A binder at this site on the YdhG-like domain-containing protein, from bacteria, had to cover a chemically mixed surface. Aromatic rings and a methionine lay alongside lysines, hydroxyl groups and loop backbone, so burying the nonpolar parts risked stripping water from polar groups that would then need other partners. The structures and binding effects described here were all computed, and however plausible, none was measured.

Target sequence: MEAFDDIHARLRAVMLDNAPGQVVGKDEAGDLVVRTAAVDPKTGQPGWFGTVTIKKSYVAYHLMPLYTDAALSESVSPALAKRRQGKTCFNFKAVDEALFGELALLTRRAAGL

Starting design: QNLSARHLYYIYRIENSIFDLALEMDEKPDEADVEAAVEEAAKEGTEEAFRRALAKFIAKFLAKKAAQ

Structure prediction before any mutation:
């Protein structure tokens, strides 16, 4: 859908602009995967940082540090929390400049900035 | 806790599967059931644990939907 393409493009920019030290693992139409720069010694593979994916009824923004970092998870504002599903995902059906700004800050913190 | 890349992958997978199902069925999942499934799938970080956790979640989800 054209609206989801715009939402995805905006959220893709949010993730990429705010995680400069991480590594793009996949960047296809409607599907961004960002891996960590660090390699996990147990697996020999980069970690999972986040994803932005067009789904059937929303655009999903996953930020994996939210699962492991309790302080980061607790910093999610009440407004942004309304879009949260599970621990790592935020789901959007519309562009929301204020919430996307909050995601930018959250993503920078997740990346250690 | 420190989770490996493999465990984080299964967190991503099970959250996607749960919320895709919830959307398909037009039914909000019970948050405690979601958390339990995510924790079970992530703990071992294996395909078997993922399948087991997801199957348990689906059974609970359908049972709760049928009770409504």
């Amino acid at each position: 859908m054209e609206a989801f393409d715009d939402i995805h493009a905006r959220l893709r920019a949010v993730m990429l602009d705010n995680a400069p030290g991480q590594v793009v693992g996949k960047d296809e139409a409607g599907d961004l995967v960002v891996r960590t720069a660090a390699v996990d010694p147990k697996t020999g593979q980069p970690g999972w940082f986040g994803t932005v994916t067009i789904k059937k009824s929303y655009v999903a923004y996953h930020l994996m540090p939210l699962y492991t970092d309790a302080a980061l998870s607790e910093s999610v504002s009440p407004a942004l929390a309304k879009r949260r599903q599970g621990k790592t995902c935020f789901n959007f059906k519309a562009v929301d400049e204020a919430l996307f700004g909050e995601l930018a800050l959250l993503t920078r913190r997740a990346a250690g900035l | 806790q420190n989770l490996s890349a493999r465990h984080l992958y299964y967190i991503y997978r099970i959250e996607n599967s749960i919320f895709d199902l919830a959307l398909e069925m037009d039914e909000k999942p019970d948050e405690a059931d979601v958390e339990a499934a995510v924790e079970e799938a992530a703990k071992e970080g294996t395909e078997e644990a993922f399948r087991r956790a997801l199957a348990k979640f689906i059974a609970k989800f359908l049972a709760k939907k049928a009770a409504q």

The starting design was a 68-residue minibinder that met the target mainly through its first helix. Each variant was compared with the parent sequence, meaning the best design up to that point.

With binder Ala5 changed to Phe, predicted binding came out weaker than for the parent sequence. Near the start of the first helix, the alanine had rested against target Asp40 and Gly47, and its backbone had hydrogen-bonded to Asp40. The variant could not be placed reliably, so it was unclear what the larger ring did to these contacts.

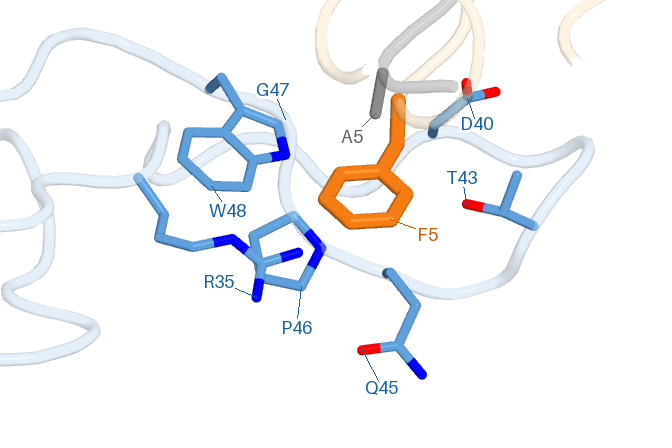
Ala5 to Phe near target Asp40, Pro46 and Gly47, with the old side chain in gray, the new one in orange and target residues in blue. In every panel, a dashed line is a polar contact in that particular model; the text counts only contacts that most of the models share.

For binder Tyr9 to Arg, the predicted verdict was an impaired binder. The tyrosine, one helical turn further along, had lain against target Trp48. No dependable binding mode emerged for the variant, but a flexible, charged side chain may have been a poorer cover for the indole ring.

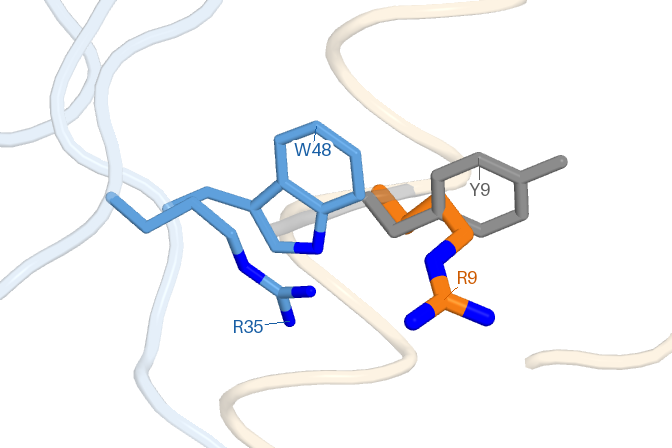
Tyr9 to Arg, with target Arg35 and Trp48.

Binder Asn16 to Trp was predicted to be worse. The asparagine, in the middle of the first helix, had only grazed target Lys55 and His62. The variant's position on the target was uncertain, though a bulky ring plausibly suited this polar spot less well than a small amide.

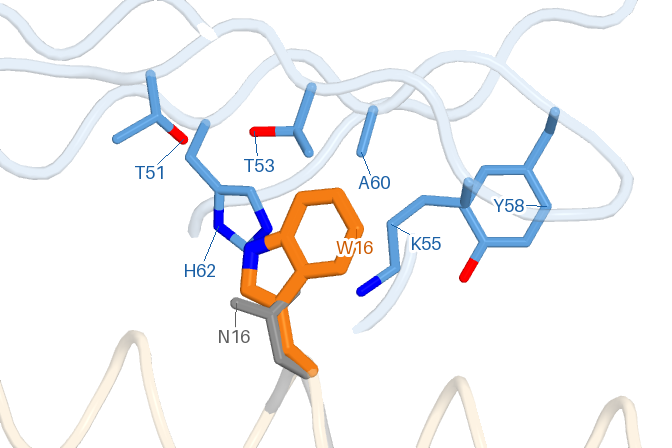
Asn16 to Trp, overlaid on the earlier design's pose, near target Lys55, Tyr58 and His62.

The variant combining binder Ala5 to Thr, Leu8 to Ala and Asn16 to His behaved in the model as a compromised binder. Besides altering the residues facing target Asp40 and Lys55, it shortened a leucine that had brushed Trp48, Met64 and Thr68. Its placement was unreliable, and no single edit could be blamed.

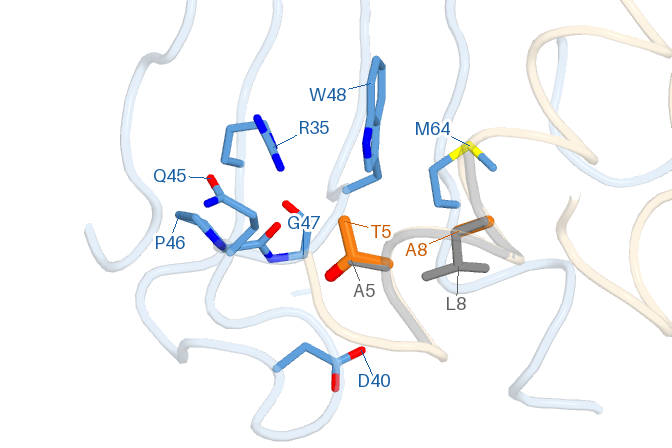
Ala5 to Thr and Leu8 to Ala, overlaid on the earlier design's pose, near target Asp40, Gly47, Trp48 and Met64.

Once binder Tyr9 was changed to Leu, the design was predicted to bind about as before. Leucine kept the contact with target Trp48, suggesting that a moderately sized nonpolar surface was enough and that neither the ring nor its hydroxyl was essential. The parent sequence kept its tyrosine.

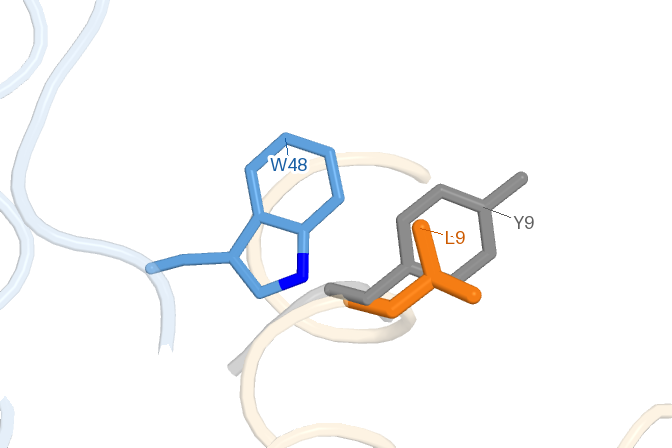
Tyr9 to Leu, with target Trp48.

The variant with binder Glu15 to Ile, Leu23 to Thr and Glu39 to Asp showed essentially no change in predicted affinity. It sat differently on the target, however. Glu15 had hydrogen-bonded to target Thr88 and the backbone of Lys87, whereas Ile15 lay against Tyr67. Position 23 moved from Ser57 and Tyr58 to Trp48, and position 39, in the second helix, traded a faint contact with Tyr67 for a salt bridge with Lys87. The tie therefore said little about these edits in the original orientation, and none was kept.

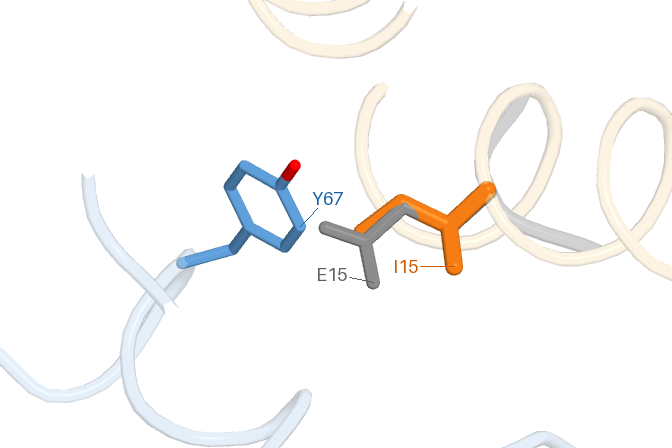
Glu15 to Ile near target Tyr67, with the old binder overlaid on the new pose.

With binder Tyr9 changed to Trp, predicted binding came out weaker than for the parent sequence. The model found no trustworthy arrangement to replace the tyrosine's contact with target Trp48. Taken with the arginine and leucine results, this suggested a preference for an uncharged side chain no bulkier than tyrosine.

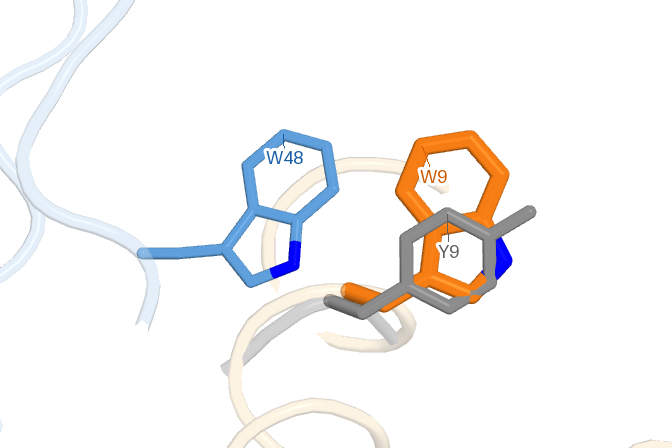
Tyr9 to Trp, overlaid on the earlier design's pose, with target Trp48.

For binder Leu23 to Asp, the predicted verdict was a greatly improved binder. Near the end of the first helix, the leucine had simply leaned on target Ser57 and Tyr58. Aspartate kept both contacts and added hydrogen bonds to the side chain and backbone of Ser57. A short carboxylate can accept bonds from hydroxyls and backbone amides, so it probably satisfied loop groups that leucine could only cover. This variant became the parent sequence.

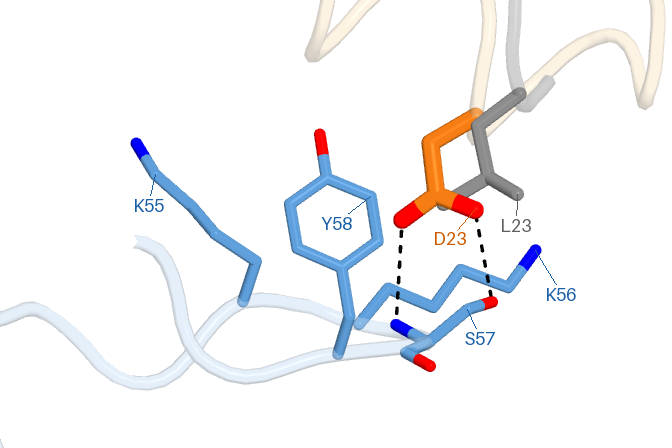
Leu23 to Asp, with target Lys55, Lys56, Ser57 and Tyr58.

Binder Glu24 to Pro was predicted to be far worse. The glutamate had formed a salt bridge with target Lys56, while the proline met Tyr58, Gln85 and Asn91 in a shifted complex. Binder Asp20 lost its salt bridge with Lys55 and Phe19 left Gly86, despite new contacts made by Leu8, Ile18 and Phe19. Proline lacks the amide hydrogen that a helix needs, so distortion may have compounded the loss of charge.

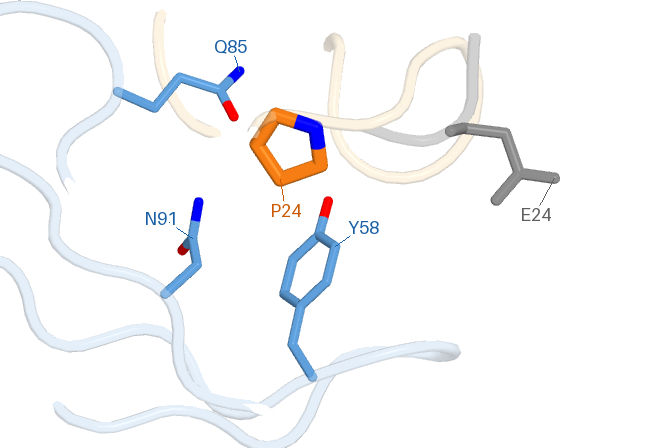
Glu24 to Pro near target Tyr58, Gln85 and Asn91, with the old binder overlaid on the new pose.

The binder Asp23 to Thr variant behaved in the model as a severely compromised binder. Threonine still touched target Tyr58 but lost the hydrogen bonds to Ser57. Being small and polar was evidently insufficient in this orientation, and the loop seemed to need the carboxylate's charge or geometry.

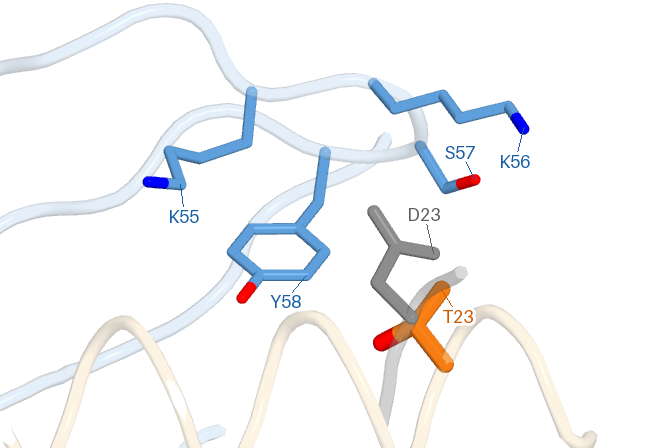
Asp23 to Thr, with target Lys55, Lys56, Ser57 and Tyr58.

Once binder Ala5 to Phe, Leu8 to Ile and Asn16 to Asp were made together, the design was predicted to bind more tightly. Phe5 gave up the alanine's backbone hydrogen bond but spread across target Ala38, Val39, Asp40, Pro46 and Gly47. Ile8 settled against Met64 and Thr68, which leucine had only skimmed, although binder Leu3 lost touch with Thr68. At position 16, the hydrogen bond that asparagine made to Lys55 in this parent sequence became a salt bridge.

Broader nonpolar contact and charge pairing could both have helped, but no edit was isolated. Phe5 alone had fared worse in the starting design, so its effect may have depended on the accompanying edits or on Asp23. All three edits passed into the new parent sequence.

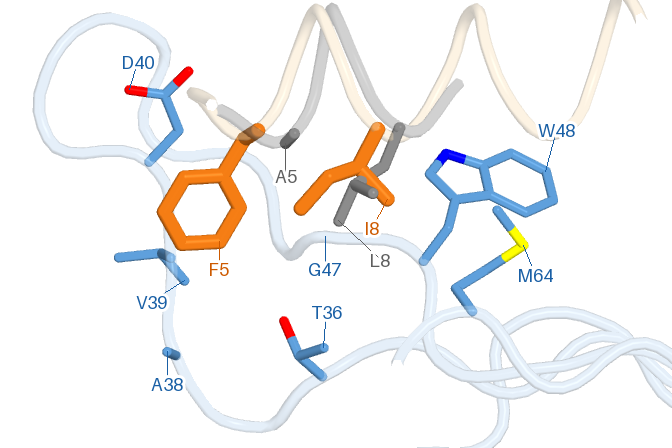
Ala5 to Phe and Leu8 to Ile, near target Ala38, Val39, Asp40, Gly47 and Met64.

Binder Phe19 to Leu brought a large loss in predicted affinity. The ring, on the first helix, had lain against target Gln85 and Gly86. Leucine kept Gln85, reached Cys89 and gained a backbone hydrogen bond to Tyr58, but left Gly86. Glycine leaves its backbone exposed, and a flat ring probably covered it better than a branched side chain could.

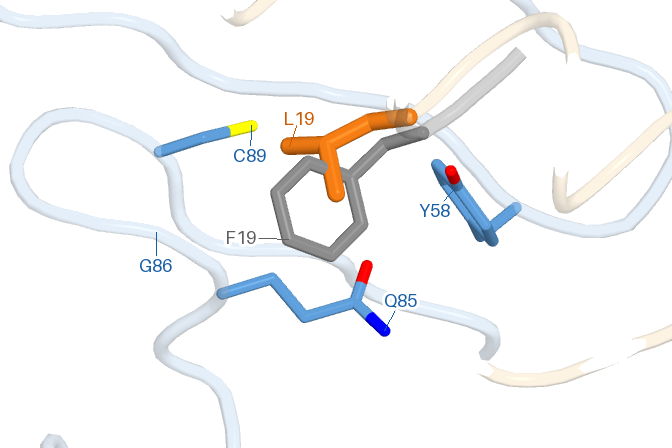
Phe19 to Leu, with target Tyr58, Gln85, Gly86 and Cys89.

With binder Ala55 changed to Ser, predicted binding came out about equal to that of the parent sequence. Neither residue at this third-helix position made lasting contact with the target, so the hydroxyl had no partner there. The edit was not kept.

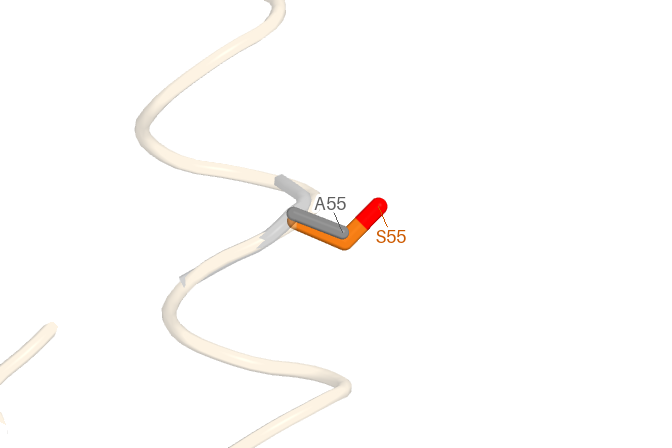
Ala55 to Ser, with no target residue close enough to draw.

For binder Met25 to Leu, Asp26 to Gly and Thr46 to Ser together, the predicted verdict was an equivalent binder. These positions, at the end of the first helix and in loops, stayed clear of the target before and after. That fitted the tie, and the parent sequence stood.

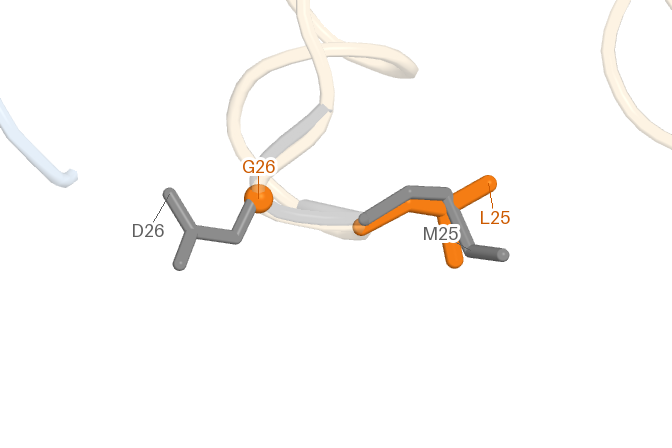
Met25 to Leu and Asp26 to Gly, with no target residue close enough to draw.

The combination of binder Asp20 to Ser, Val34 to Leu and Glu35 to Asp was predicted to be worse. Ser20 replaced the salt bridge to target Lys55 with a hydrogen bond. In the second helix, Leu34 began to graze Gly86, while position 35 had no stable contact either way. Binder Phe5, Ile11 and Glu15 also lost close contact with Pro46, Met64 and Thr88, respectively. The missing charge was a plausible cause, but could not be separated from the other edits.

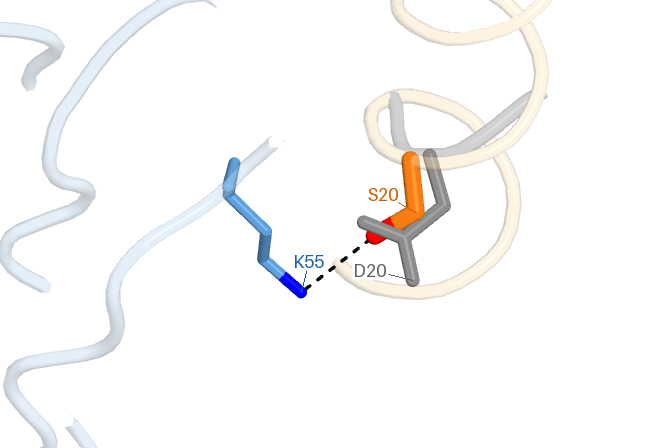
Asp20 to Ser, with target Lys55.

The variant with binder Met25 to Leu, Val34 to Leu and Leu54 to Phe behaved in the model as a compromised binder. Positions 25 and 54 remained off the interface. Leu34 again brushed target Gly86, and the close contacts of Ile11 with Met64 and Glu15 with Thr88 again disappeared. The repetition hinted that the larger residue at 34 nudged the binder out of place, though it was never tested alone.

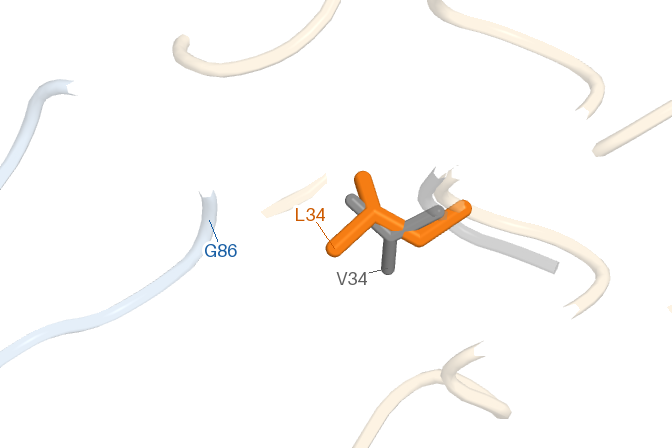
Val34 to Leu, with target Gly86.

Once binder Phe19 to Leu, Ala36 to Glu and Thr46 to Ser were made together, the design was predicted to bind far more loosely. Leu19 again exchanged target Gly86 for Cys89, and positions 36 and 46 made no persistent contact. New hydrogen bonds from binder Glu24 to Lys56 and Glu31 to Gly86 did not compensate. Since Phe19 to Leu had caused a large drop on its own, it was the likely cause here.

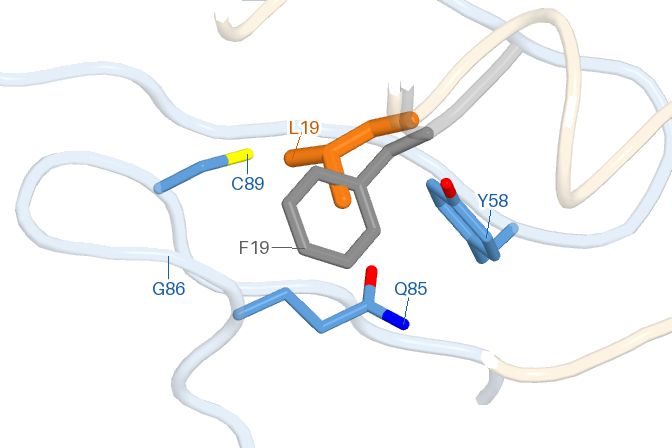
Phe19 to Leu, with target Tyr58, Gln85, Gly86 and Cys89.

Binder Ala59 to Arg gave essentially no change in predicted affinity. Even the long, charged side chain found no regular target partner from the third helix, and the edit was set aside.

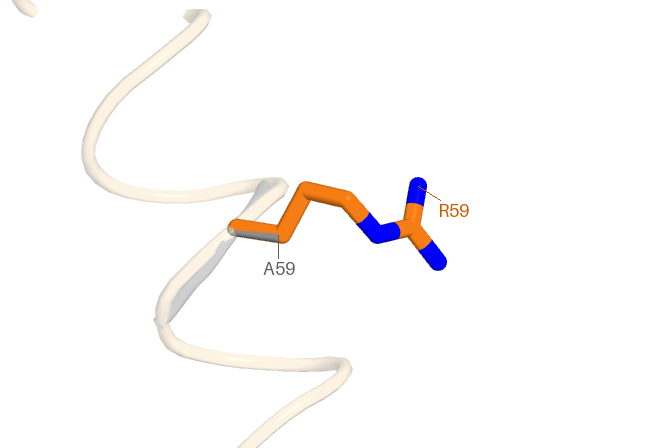
Ala59 to Arg, with no target residue close enough to draw.

With binder Met25 changed to Leu alone, predicted binding came out about equal to that of the parent sequence. Neither side chain engaged the target, consistent with the edit having been a bystander in the earlier combinations. Methionine was retained.

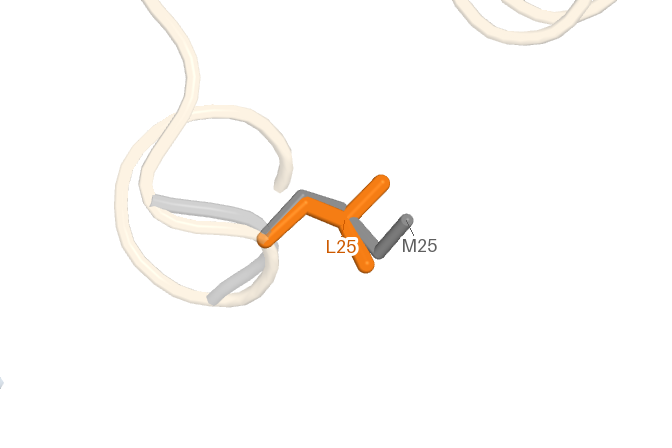
Met25 to Leu, with no target residue close enough to draw.

The best design overall carried Ala5 to Phe, Leu8 to Ile, Asn16 to Asp and Leu23 to Asp. It was predicted to bind far better than the starting design, with a confidently modelled interface.

Final design: QNLSFRHIYYIYRIEDSIFDLADEMDEKPDEADVEAAVEEAAKEGTEEAFRRALAKFIAKFLAKKAAQ

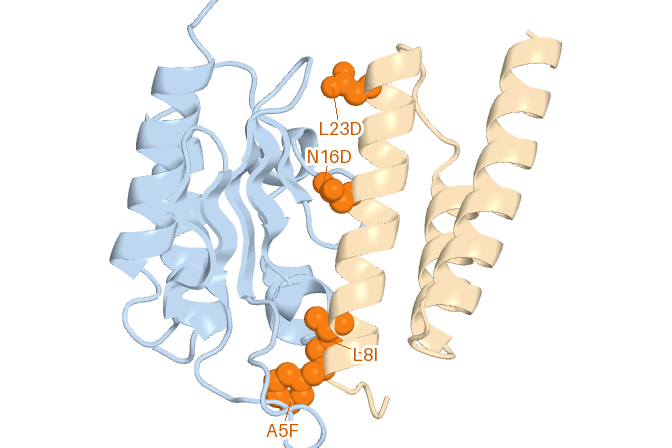
The final complex, with the target in pale blue, the binder in pale orange and side chains that differ from the start as orange spheres.

The predictions favored a first helix that ran from nonpolar contacts at one end to acidic ones at the other. The clearest preferences were for binder Asp23, hydrogen-bonded to the target's Lys56 and Ser57 loop, and Phe19, lying over Gln85 and Gly86. Binder Asp16 and Asp20 paired with target Lys55, and Glu15 hydrogen-bonded to Lys87 and Thr88, although their separate contributions were not established.

At the nonpolar end, binder Phe5 covered the target loop around Val39 and Pro46, and was favored only in the company of Ile8, Asp16 and Asp23. Tyrosine or leucine at binder position 9 suited target Trp48. Binder Ile8, Ile11 and Tyr12 gathered around target Met64, with Tyr12 also reaching Trp48, Thr51 and His62, while Leu3, Ile11 and Val38 met Tyr67.

The predictions argued against arginine or tryptophan at binder position 9, tryptophan at 16, leucine at 19, leucine or threonine in place of Asp23, and proline at 24. More tentatively, they discouraged removing the charge at 20 or enlarging Val34. Edits confined to positions away from the target offered no predicted gain.